The starting design was an antibody Fv modelled against a bacterial rhodanese domain-containing protein, with its heavy chain supplying most of the interface.

Target sequence: MAIVRLIEADILKTWLDNDEAIVIDVREPVEYEAEHIKGSHPIPLGELSESHLSIAHGKKIVLHCMLGKRGGAACTKLLDNNPKLDIYNLRGGICAWKEAGFPVEK

Starting design: VH: QVQLQQPGAELVKPGASVKLSCKASGYTIKYYFMNWVKQRPGQGLEWIGNVRSLIGFTNYNEKFKNKATLTVDTSSSTAYMQLSSLTSDDSAFYYCVRREGFEAYYWGQGTLVTVSA VL: EIVMTQAAPSVPVTPGESVSISCRSSKSLLDGLGYNELNWFLQRPGQSPQLLIYRASNRASGVPDRFSGSGSETAFTLRTSRVEAEDVGVYYCMQTYQDPYTFGSGTKLELK

The predicted pose of the binder on its target:
Amino acid sequence: MAIVRLIEADILKTWLDNDEAIVIDVREPVEYEAEHIKGSHPIPLGELSESHLSIAHGKKIVLHCMLGKRGGAACTKLLDNNPKLDIYNLRGGICAWKEAGFPVEK
Amino acid sequence: QVQLQQPGAELVKPGASVKLSCKASGYTIKYYFMNWVKQRPGQGLEWIGNVRSLIGFTNYNEKFKNKATLTVDTSSSTAYMQLSSLTSDDSAFYYCVRREGFEAYYWGQGTLVTVSA
Amino acid sequence: EIVMTQAAPSVPVTPGESVSISCRSSKSLLDGLGYNELNWFLQRPGQSPQLLIYRASNRASGVPDRFSGSGSETAFTLRTSRVEAEDVGVYYCMQTYQDPYTFGSGTKLELK
């Protein structure tokens, strides 16, 4: 059983500021359209595939949802197929991102 | 309400290519994947792949990776599937399909592609 | 690739009977949220497929309550009670756990 790695919002912010990571938002499109982390890629959990990870071009990959559950399930799904993937779940999802004071856009 | 409009039929010659269209209405196409499904007459269903409006967000069934090319034109709200190097094995109904969450699937009426000399 | 098996290619039924249709997957469809990513579709003659059941056991909107789904991991059953003429068609199971997403070969429900 693969262990899902977690990352905190402040570290993700540092990675994004340094162009060291990409973010995949596994929420539904209506949630993404309402607000999202700038530059994140909306790929709903139900349609997420390992092939979509090629957009990272070697950067760290962080998946997130609203509160962390769907992000964890997304990581589990991907790691069950390929345990070598270098992926993270954002602890507390976009809610934690916002609580840390980091911006979202529409 | 969500609607997916496909032309009813396409007649094409062996060796040619065809580009099938799926015109979407009732939602903003750029945030949703469009799936494509093949059904030979009287036979089962095969998932070909899906695409989202941004180029580079495609996922193909390996079986169709060298046969189908999936694109979306957000400005016209239209998804496309190009089939290349057509043979009689490509004669089938082709459906475009959009899912909404886990609880809903919207299907086009399908385009019957007939490959004939 | 996850293989979906529907062992019965057809099931003849008498109107008003209950019927069950089986589907098996070569791999567990249980996801990290505890849902089985297994759908059931009905394709009536001359029509596009219609979603009946999602996540193994949830009835889609507008689907009569005589349809139900059960099962987990690798073994799934669609049941329809009190079969009606409009239930005639081909029933497909589909997994959406891992790409390529795959369908069973179909089970045709025929009235006698």
């Amino acid at each position: 059983m693969a262990i899902v790695r977690l990352i905190e919002a402040d570290i993700l912010k540092t990675w994004l500021d340094n162009d060291e990571a990409i973010v995949i938002d596994v929420r539904e499109p209506v949630e993404y359209e309402a607000e999202h982390i700038k530059g994140s890629h909306p790929i709903p959990l139900g349609e997420l595939s390992e092939s979509h990870l090629s957009i990272a071009h070697g950067k760290k990959i962080v998946l997130h949802c609203m509160l962390g559950k769907r992000g964890g399930a997304a990581c589990t799904k991907l790691l069950d197929n390929n345990p070598k993937l270098d992926i993270y779940n954002l602890r507390g999802g976009i809610c934690a991102w916002k609580e840390a004071g980091f911006p979202v856009e529409k | 309400q969500v609607q997916l409009q496909q032309p009813g039929a396409e007649l094409v010659k062996p060796g040619a290519s065809v580009k099938l269209s799926c015109k979407a209405s009732g939602y903003t196409i750029k945030y949703y994947f469009m799936n494509w499904v093949k059904q030979r007459p009287g036979q089962g269903l095969e998932w070909i792949g899906n695409v989202r409006s941004l180029i580079g967000f495609t996922n193909y069934n390996e079986k169709f990776k060298n046969k189908a090319t999936l694109t979306v034109d957000t400005s016209s709200s239209t998804a496309y599937m190009q089939l290349s190097s057509l043979t009689s094995d490509d004669s089938a109904f082709y459906y475009c399909v959009r899912r909404e969450g886990f609880e809903a699937y919207y299907w086009g009426q399908g385009t019957l592609v007939t490959v004939s000399a | 690739e996850i293989v979906m098996t529907q062992a019965a290619p057809s099931v003849p039924v008498t109107p008003g009977e209950s019927v069950s249709i089986s589907c098996r997957s070569s791999k567990s469809l249980l996801d990290g949220l505890g849902y089985n990513e297994l759908n059931w579709f009905l394709q009536r003659p001359g029509q596009s497929p219609q979603l009946l059941i999602y996540r193994a056991s949830n009835r889609a909107s507008g689907v009569p309550d005589r349809f139900s789904g059960s099962g987990s991991e690798t073994a799934f059953t669609l049941r329809t009670s009190r079969v009606e003429a409009e239930d005639v068609g081909v029933y497909y199971c589909m997994q959406t756990y891992q790409d390529p997403y795959t369908f069973g070969s179909g089970t045709k429900l025929e009235l006698k």

Binder residues carry the prefix H: (heavy) or L: (light), target residues carry none, and numbering is sequential along each chain. All structures and binding changes were computational predictions, not experimental observations.

H:Phe33 lay against Ile43, Pro44, Glu47 and His52, flanked by H:Tyr31 on Tyr32 and Glu33, H:Tyr32 on Pro29, and H:Phe57 on His41, Ile43 and Ile55. H:Arg52 and H:Arg99 hydrogen-bonded to the backbones of Pro42 and Gly46, respectively, and H:Phe102 covered Gly46. In the light chain, L:Leu33 met Lys69, Arg70 and Ala73, while L:Asp99 hydrogen-bonded to Ser49.

## Variant 1

H:Thr28Asn/H:Phe33Arg was predicted to weaken binding greatly relative to the reference, meaning the best design so far, here the starting one. No reliable complex emerged. H:Thr28 had only grazed Glu33, so the likelier cause was placing a charge where the H:Phe33 ring had covered nonpolar Ile43 and Pro44.

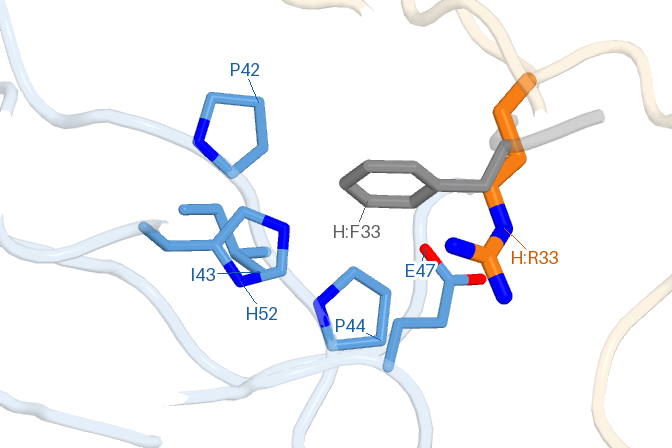
H:Phe33Arg near Ile43, Pro44, Glu47 and His52, with the old side chain gray, the new one orange and target residues blue. These views use one predicted model apiece and draw its polar contacts as dashes; a bond that most other predictions lack is treated as absent in the text.

## Variant 2

In the H:Tyr31Trp/H:Gly101Tyr/H:Phe102Leu variant, modelled binding was far weaker than in the reference, and the binder could not be placed confidently. Larger rings may have crowded Tyr32, Glu33 and Glu28, while leucine offered no flat face to lay over Gly46.

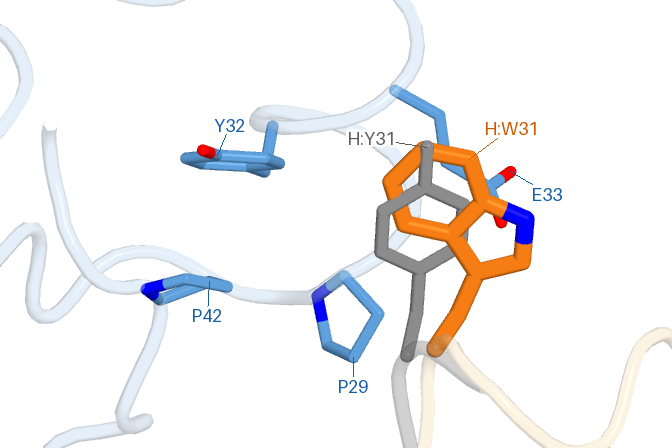
H:Tyr31Trp beside Pro29, Tyr32, Glu33 and Pro42.

## Variant 3

For H:Arg52Thr/H:Arg99Asn/H:Phe102Thr, predicted affinity fell steeply, leaving no dependable binding geometry. The original side chains had reached Pro42 and Gly46, and shortening them together plausibly left this target loop poorly held.

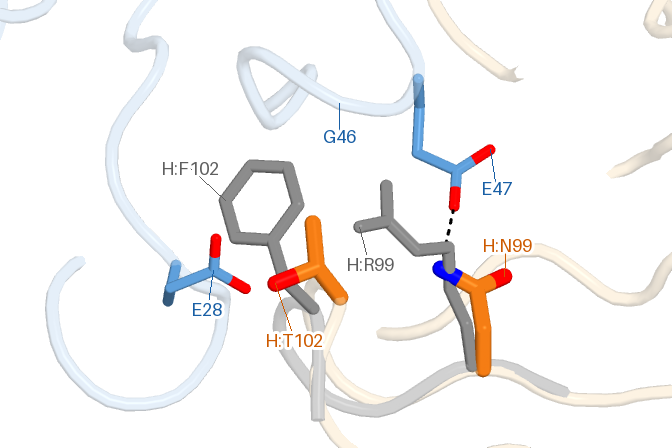
H:Arg99Asn/H:Phe102Thr near Glu28, Gly46 and Glu47.

## Variant 4

H:Phe33Leu/H:Arg99Lys/L:Asp99Thr was computed to weaken binding severely. The mutations removed the central ring and altered the hydrogen-bond partners of Gly46 and Ser49. The new contacts were uncertain, but conserving hydrophobicity and charge in the heavy chain was apparently insufficient.

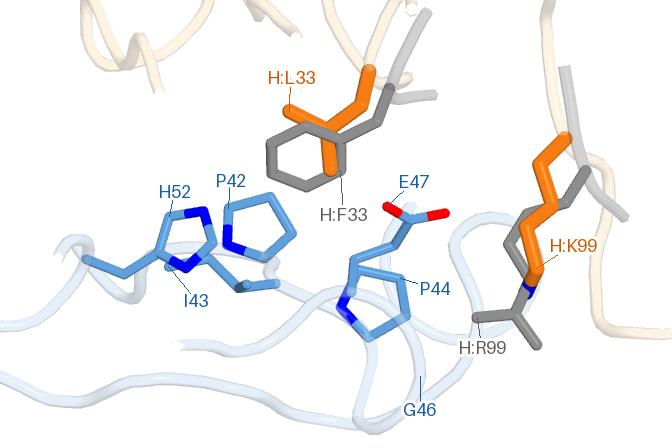
H:Phe33Leu/H:Arg99Lys with Ile43, Pro44, Gly46, Glu47 and His52.

## Variant 5

In the H:Phe57Arg/H:Asn59Tyr/L:Thr96Arg variant, predicted binding was much weaker than in the reference, with no trustworthy pose. Arginine probably suited Ile43 and Ile55 less well than H:Phe57 had, and tyrosine may have disrupted the hydrogen bonds of H:Asn59 to Ser49 and Ser51. L:Arg96 also risked repulsion from Lys77.

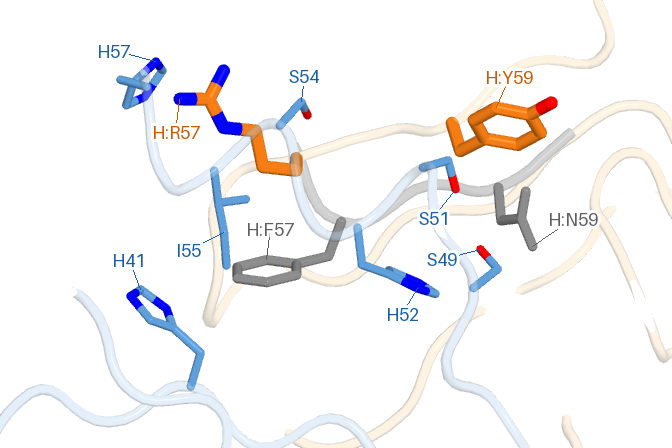
H:Phe57Arg/H:Asn59Tyr near His41, Ser49, Ser51 and Ile55.

## Variant 6

For H:Tyr32Thr/H:Phe33Leu/H:Gly101Asp, computed affinity declined. H:Thr32 still touched Pro29, but H:Leu33 retained only Glu47 from the patch that phenylalanine had covered. H:Asp101 hydrogen-bonded to the Val30 backbone while bringing a negative charge close to Glu28. Lost packing and repulsion probably outweighed a new salt bridge between H:Arg99 and Glu28.

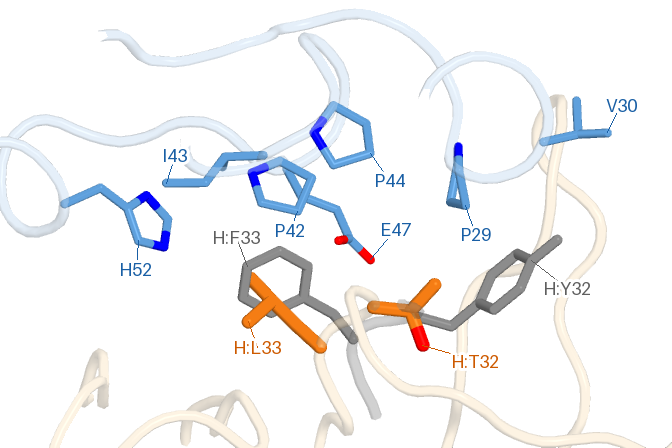
H:Tyr32Thr/H:Phe33Leu beside Pro29, Ile43, Pro44, Glu47 and His52.

## Variant 7

H:Tyr32Phe/L:Asp99Thr/L:Tyr101Pro was predicted to weaken binding sharply. H:Phe32 stayed on Pro29, L:Thr99 touched Ser49 without the former hydrogen bond, and L:Pro101 lost tyrosine's glancing contact with Gly46, Glu47 and Leu48. Although H:Arg99 gained salt bridges, H:Phe33 left His52 and L:Tyr97 lost its backbone hydrogen bond to Lys77. Proline may have distorted CDR-L3.

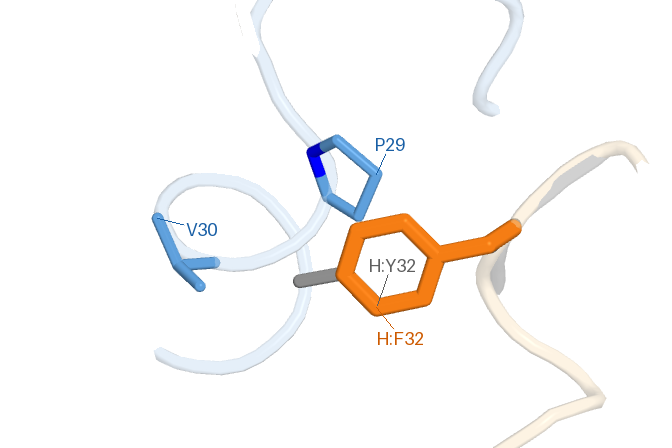
H:Tyr32Phe next to Pro29 and Val30.

## Variant 8

In the H:Tyr31Leu/H:Gly101Tyr variant, modelled binding was weaker than in the reference. H:Leu31 touched Pro29 and Glu33 but gave up the aromatic contact with Tyr32. H:Tyr101 settled against Glu28 and Val30, while H:Arg99 exchanged its Gly46 hydrogen bond for a Glu47 salt bridge. These gains apparently did not offset the lost ring or the added bulk in CDR-H3.

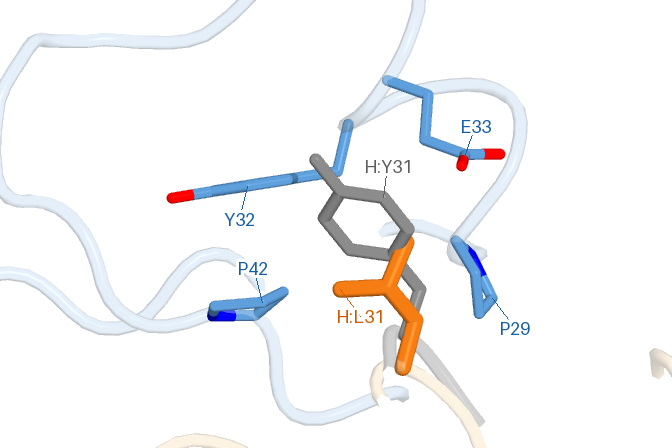
H:Tyr31Leu among Pro29, Tyr32, Glu33 and Pro42.

## Variant 9

For H:Leu54Tyr/L:Leu33Asp, predicted affinity improved, and this variant became the reference. H:Leu54 had made no persistent contact, whereas tyrosine reached Pro42, a natural partner for an aromatic ring. L:Asp33 lost Arg70 but stayed against Lys69 and Ala73, where an acid may suit the basic surroundings. Neither mutation was tested alone.

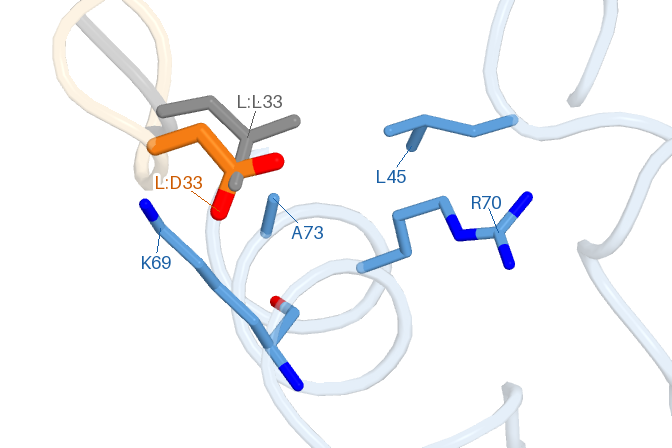
L:Leu33Asp near Leu45, Lys69, Arg70 and Ala73.

## Variant 10

H:Arg52Gln/H:Arg99Met/L:Asp31Glu/L:Tyr97Arg was computed to improve binding, and all four mutations were carried forward. H:Gln52 preserved the hydrogen bond to the Pro42 backbone without a charge, and H:Met99 rested on Glu47 while giving up Gly46. The longer L:Glu31 reached Lys77, and L:Arg97 replaced a hydrogen bond to Asp80 with a salt bridge, as L:Lys27 lost its own. The credit could not be divided, but neither heavy-chain arginine appeared essential.

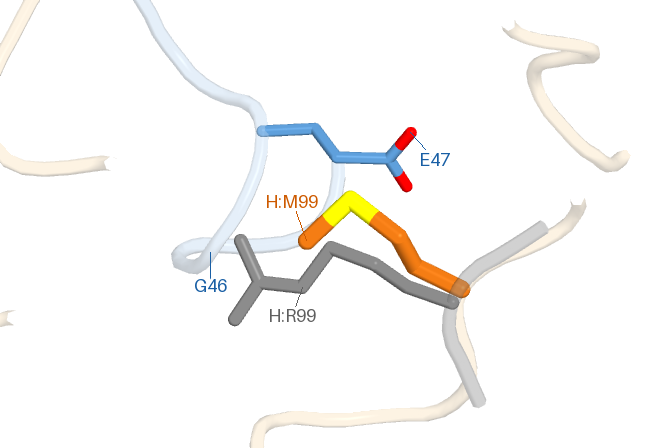
H:Arg99Met beside Gly46 and Glu47.

## Variant 11

In the H:Thr58Ala/H:Ala104Lys/L:Asp99Leu variant, predicted binding was stronger than in the reference, which it replaced. L:Leu99 leaned on Ser49 instead of hydrogen-bonding to it, and H:Asn59 gained a hydrogen bond to His52. Neither mutated heavy-chain position engaged the target steadily before or after, so the contacts did not clearly explain the gain.

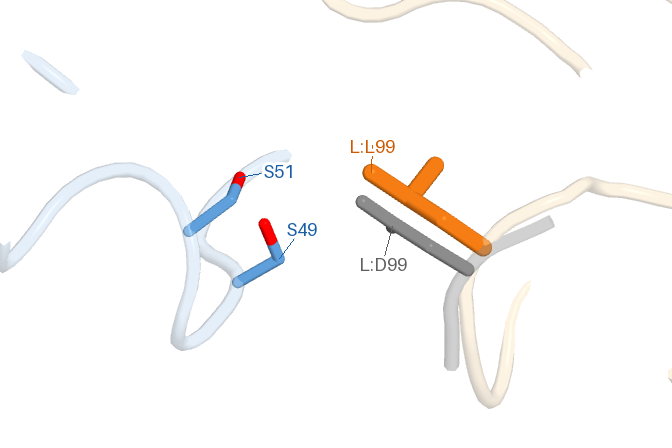
L:Asp99Leu next to Ser49 and Ser51.

## Variant 12

For H:Tyr54Asn/H:Gly56Asp/H:Ala58Thr/L:Leu99Glu, modelled affinity decreased. In the reference, H:Tyr54 both touched and hydrogen-bonded to Tyr32, but the smaller asparagine kept only Pro42. L:Glu99 merely brushed the Ser49 region, and H:Asn59 lost its hydrogen bonds to Ser51 and His52. These losses were the likely cause, since H:Asp56 and H:Thr58 made no lasting contact.

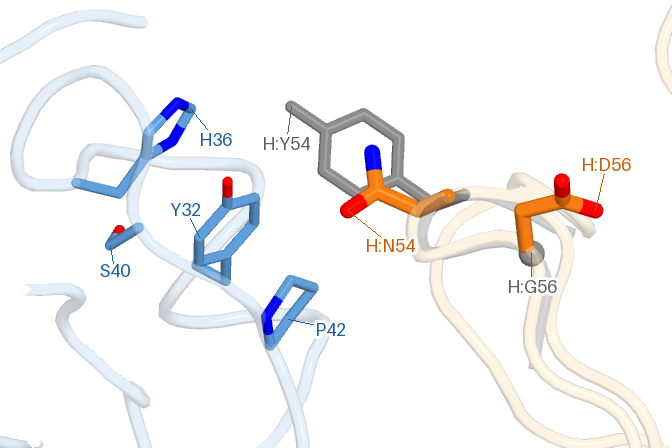
H:Tyr54Asn/H:Gly56Asp near Tyr32, His36, Ser40 and Pro42.

## Variant 13

H:Thr28Arg/H:Tyr31His/H:Ile55Asn/H:Phe57Gln was predicted to weaken binding greatly. H:Arg28 lost threonine's hydrogen bond to Glu33, although H:His31 supplied another. H:Ile55 had lain against His41 and Ile43, and H:Phe57 against Ser51, His52 and Ile55; their replacements instead hydrogen-bonded to His41 and the Ser51 backbone. Such bonds compete with water and probably repaid little of the lost nonpolar burial.

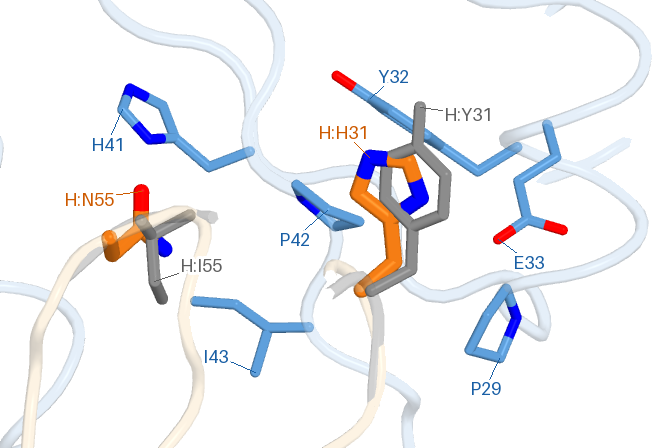
H:Tyr31His/H:Ile55Asn with Tyr32, Glu33, His41, Pro42 and Ile43.

## Variant 14

In the H:Tyr31Val/H:Tyr32Met/H:Met99His variant, computed binding was far weaker than in the reference, and no convincing complex was obtained. Removing both CDR-H1 tyrosines probably undermined the packing on Pro29, Tyr32 and Glu33. Histidine may also have fitted against Glu47 less readily than flexible methionine.

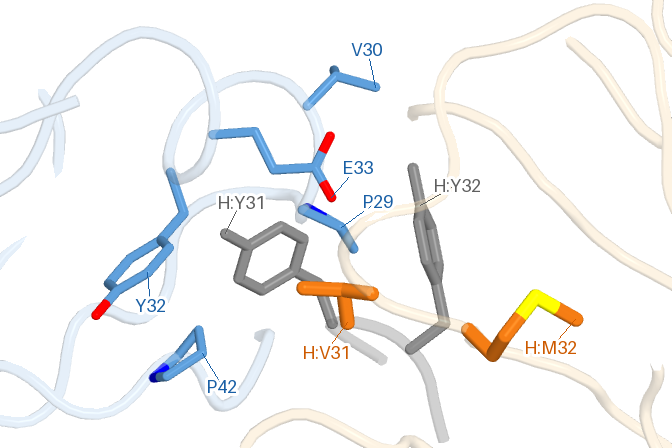
H:Tyr31Val/H:Tyr32Met beside Pro29, Val30, Tyr32 and Glu33.

## Variant 15

For H:Met99Lys/L:Glu31Asp, predicted affinity dropped. H:Lys99 kept Glu47 and restored a hydrogen bond to the Gly46 backbone. L:Asp31 still touched Lys77 and no longer lay close to the like-charged Asp80, but the L:Gly32 backbone lost its hydrogen bond to that residue. This loss, or the cost of burying lysine's charge, may have outweighed the apparent gains.

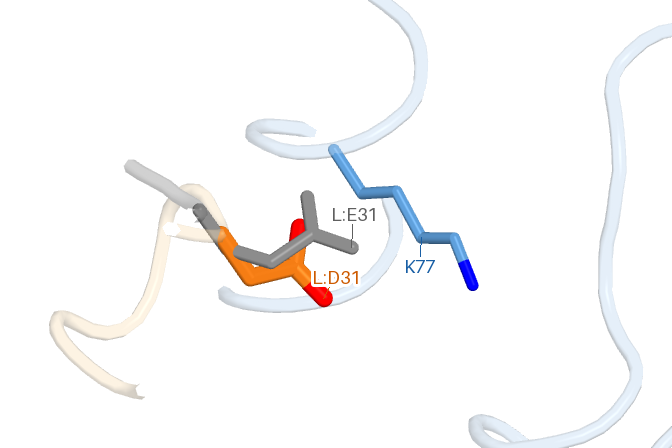
L:Glu31Asp next to Lys77.

## Variant 16

H:Gln52His/L:Glu31Asp/L:Leu99Asp had essentially no effect on predicted binding, and the reference was retained. H:His52 maintained the hydrogen bond to the Pro42 backbone, L:Asp31 lost Lys77, and L:Asp99 again hydrogen-bonded to Ser49. Unless opposing effects cancelled, these exchanges were tolerated, which pointed to H:Met99Lys as the likelier liability in variant 15.

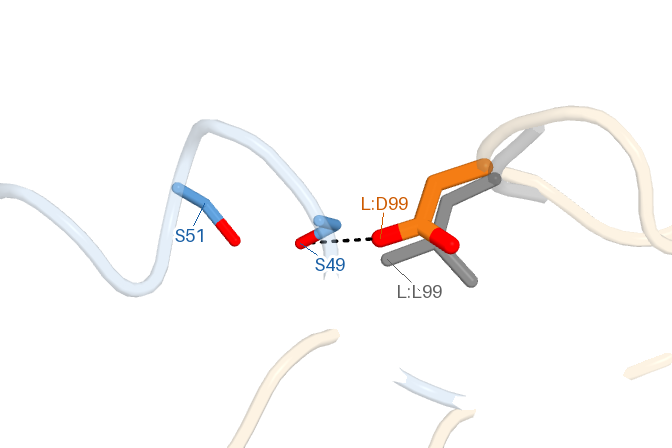
L:Leu99Asp beside Ser49 and Ser51.

## Variant 17

In the H:Glu100Gly/H:Phe102Leu/L:Leu99Phe variant, modelled binding was much weaker than in the reference. H:Phe102 had covered Leu45 and Gly46, whereas leucine only skimmed Glu28, as did H:Gly100. L:Phe99 reached Glu47 and Ser49, but H:Phe33 parted from His52, and hydrogen bonds to Tyr32 and Ser51 disappeared. A looser CDR-H3 and a bulkier CDR-L3 may have shifted the interface.

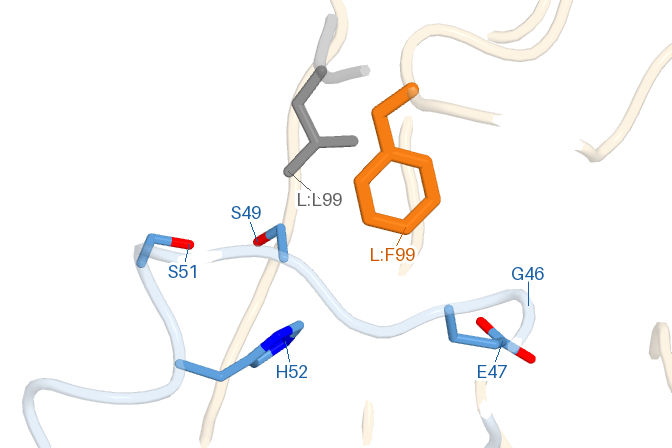
L:Leu99Phe near Glu47, Ser49, Ser51 and His52.

## Variant 18

For H:Tyr32Phe/H:Phe33Lys/L:Glu31Val, computed affinity fell sharply, and the binder's placement was unresolved. As in variant 1, a positive charge replaced the ring on Ile43 and Pro44. This was the most plausible cause, although changes opposite Pro29 and Lys77 could have contributed.

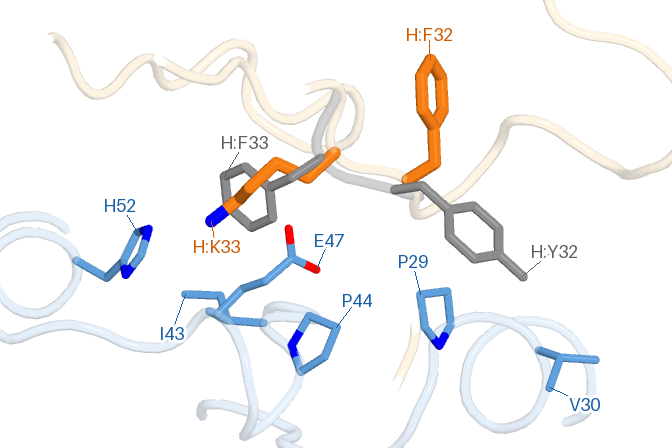
H:Tyr32Phe/H:Phe33Lys laid onto the reference pose, with Pro29, Ile43, Pro44, Glu47 and His52.

## Final design

Variant 11 was the best overall, with a confidently modelled interface and far stronger predicted binding than the starting design. It carried H:Arg52Gln/H:Leu54Tyr/H:Thr58Ala/H:Arg99Met/H:Ala104Lys and L:Asp31Glu/L:Leu33Asp/L:Tyr97Arg/L:Asp99Leu.

Final sequence: VH: QVQLQQPGAELVKPGASVKLSCKASGYTIKYYFMNWVKQRPGQGLEWIGNVQSYIGFANYNEKFKNKATLTVDTSSSTAYMQLSSLTSDDSAFYYCVRMEGFEKYYWGQGTLVTVSA VL: EIVMTQAAPSVPVTPGESVSISCRSSKSLLEGDGYNELNWFLQRPGQSPQLLIYRASNRASGVPDRFSGSGSETAFTLRTSRVEAEDVGVYYCMQTRQLPYTFGSGTKLELK

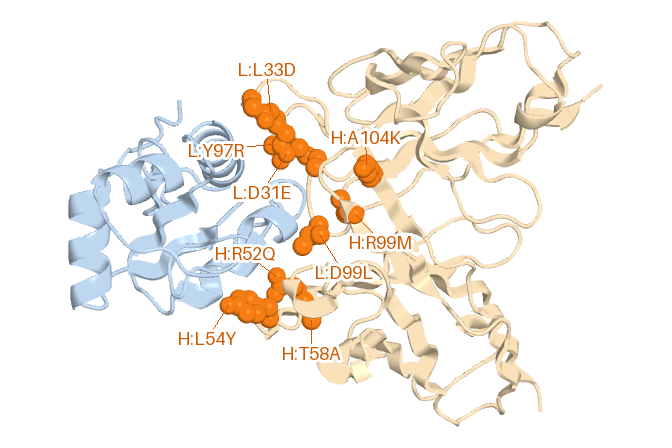
The final complex, with the target pale blue, the binder pale orange and side chains that differ from the start as orange spheres.

Because mutations always came in groups, preferences at single positions remained inferences. The predictions favored broad aromatic and nonpolar coverage from His41 to Ile55, with H:Phe33 at the centre, H:Tyr54 bridging Pro42 and Tyr32, H:Ile55 and H:Phe57 alongside, and H:Phe102 over Leu45 and Gly46. H:Tyr31 and H:Tyr32 extended this coverage to the helix bearing Pro29 and Glu33.

Around that core, the favored designs had a hydrogen-bond donor for the Pro42 backbone (H:Gln52, or histidine), H:Asn59 facing Ser51 and His52, and uncharged H:Met99 on Glu47. Acidic L:Glu31 and L:Asp33 lay along the helix bearing Ala73 and Lys77, and either L:Leu99 or L:Asp99 served at Ser49. The predictions disfavored combinations that put a charge or a smaller side chain in place of H:Phe33, made H:Ile55 and H:Phe57 polar, stripped the flanking rings, or enlarged H:Gly101 beside Glu28, even when new hydrogen bonds or salt bridges formed.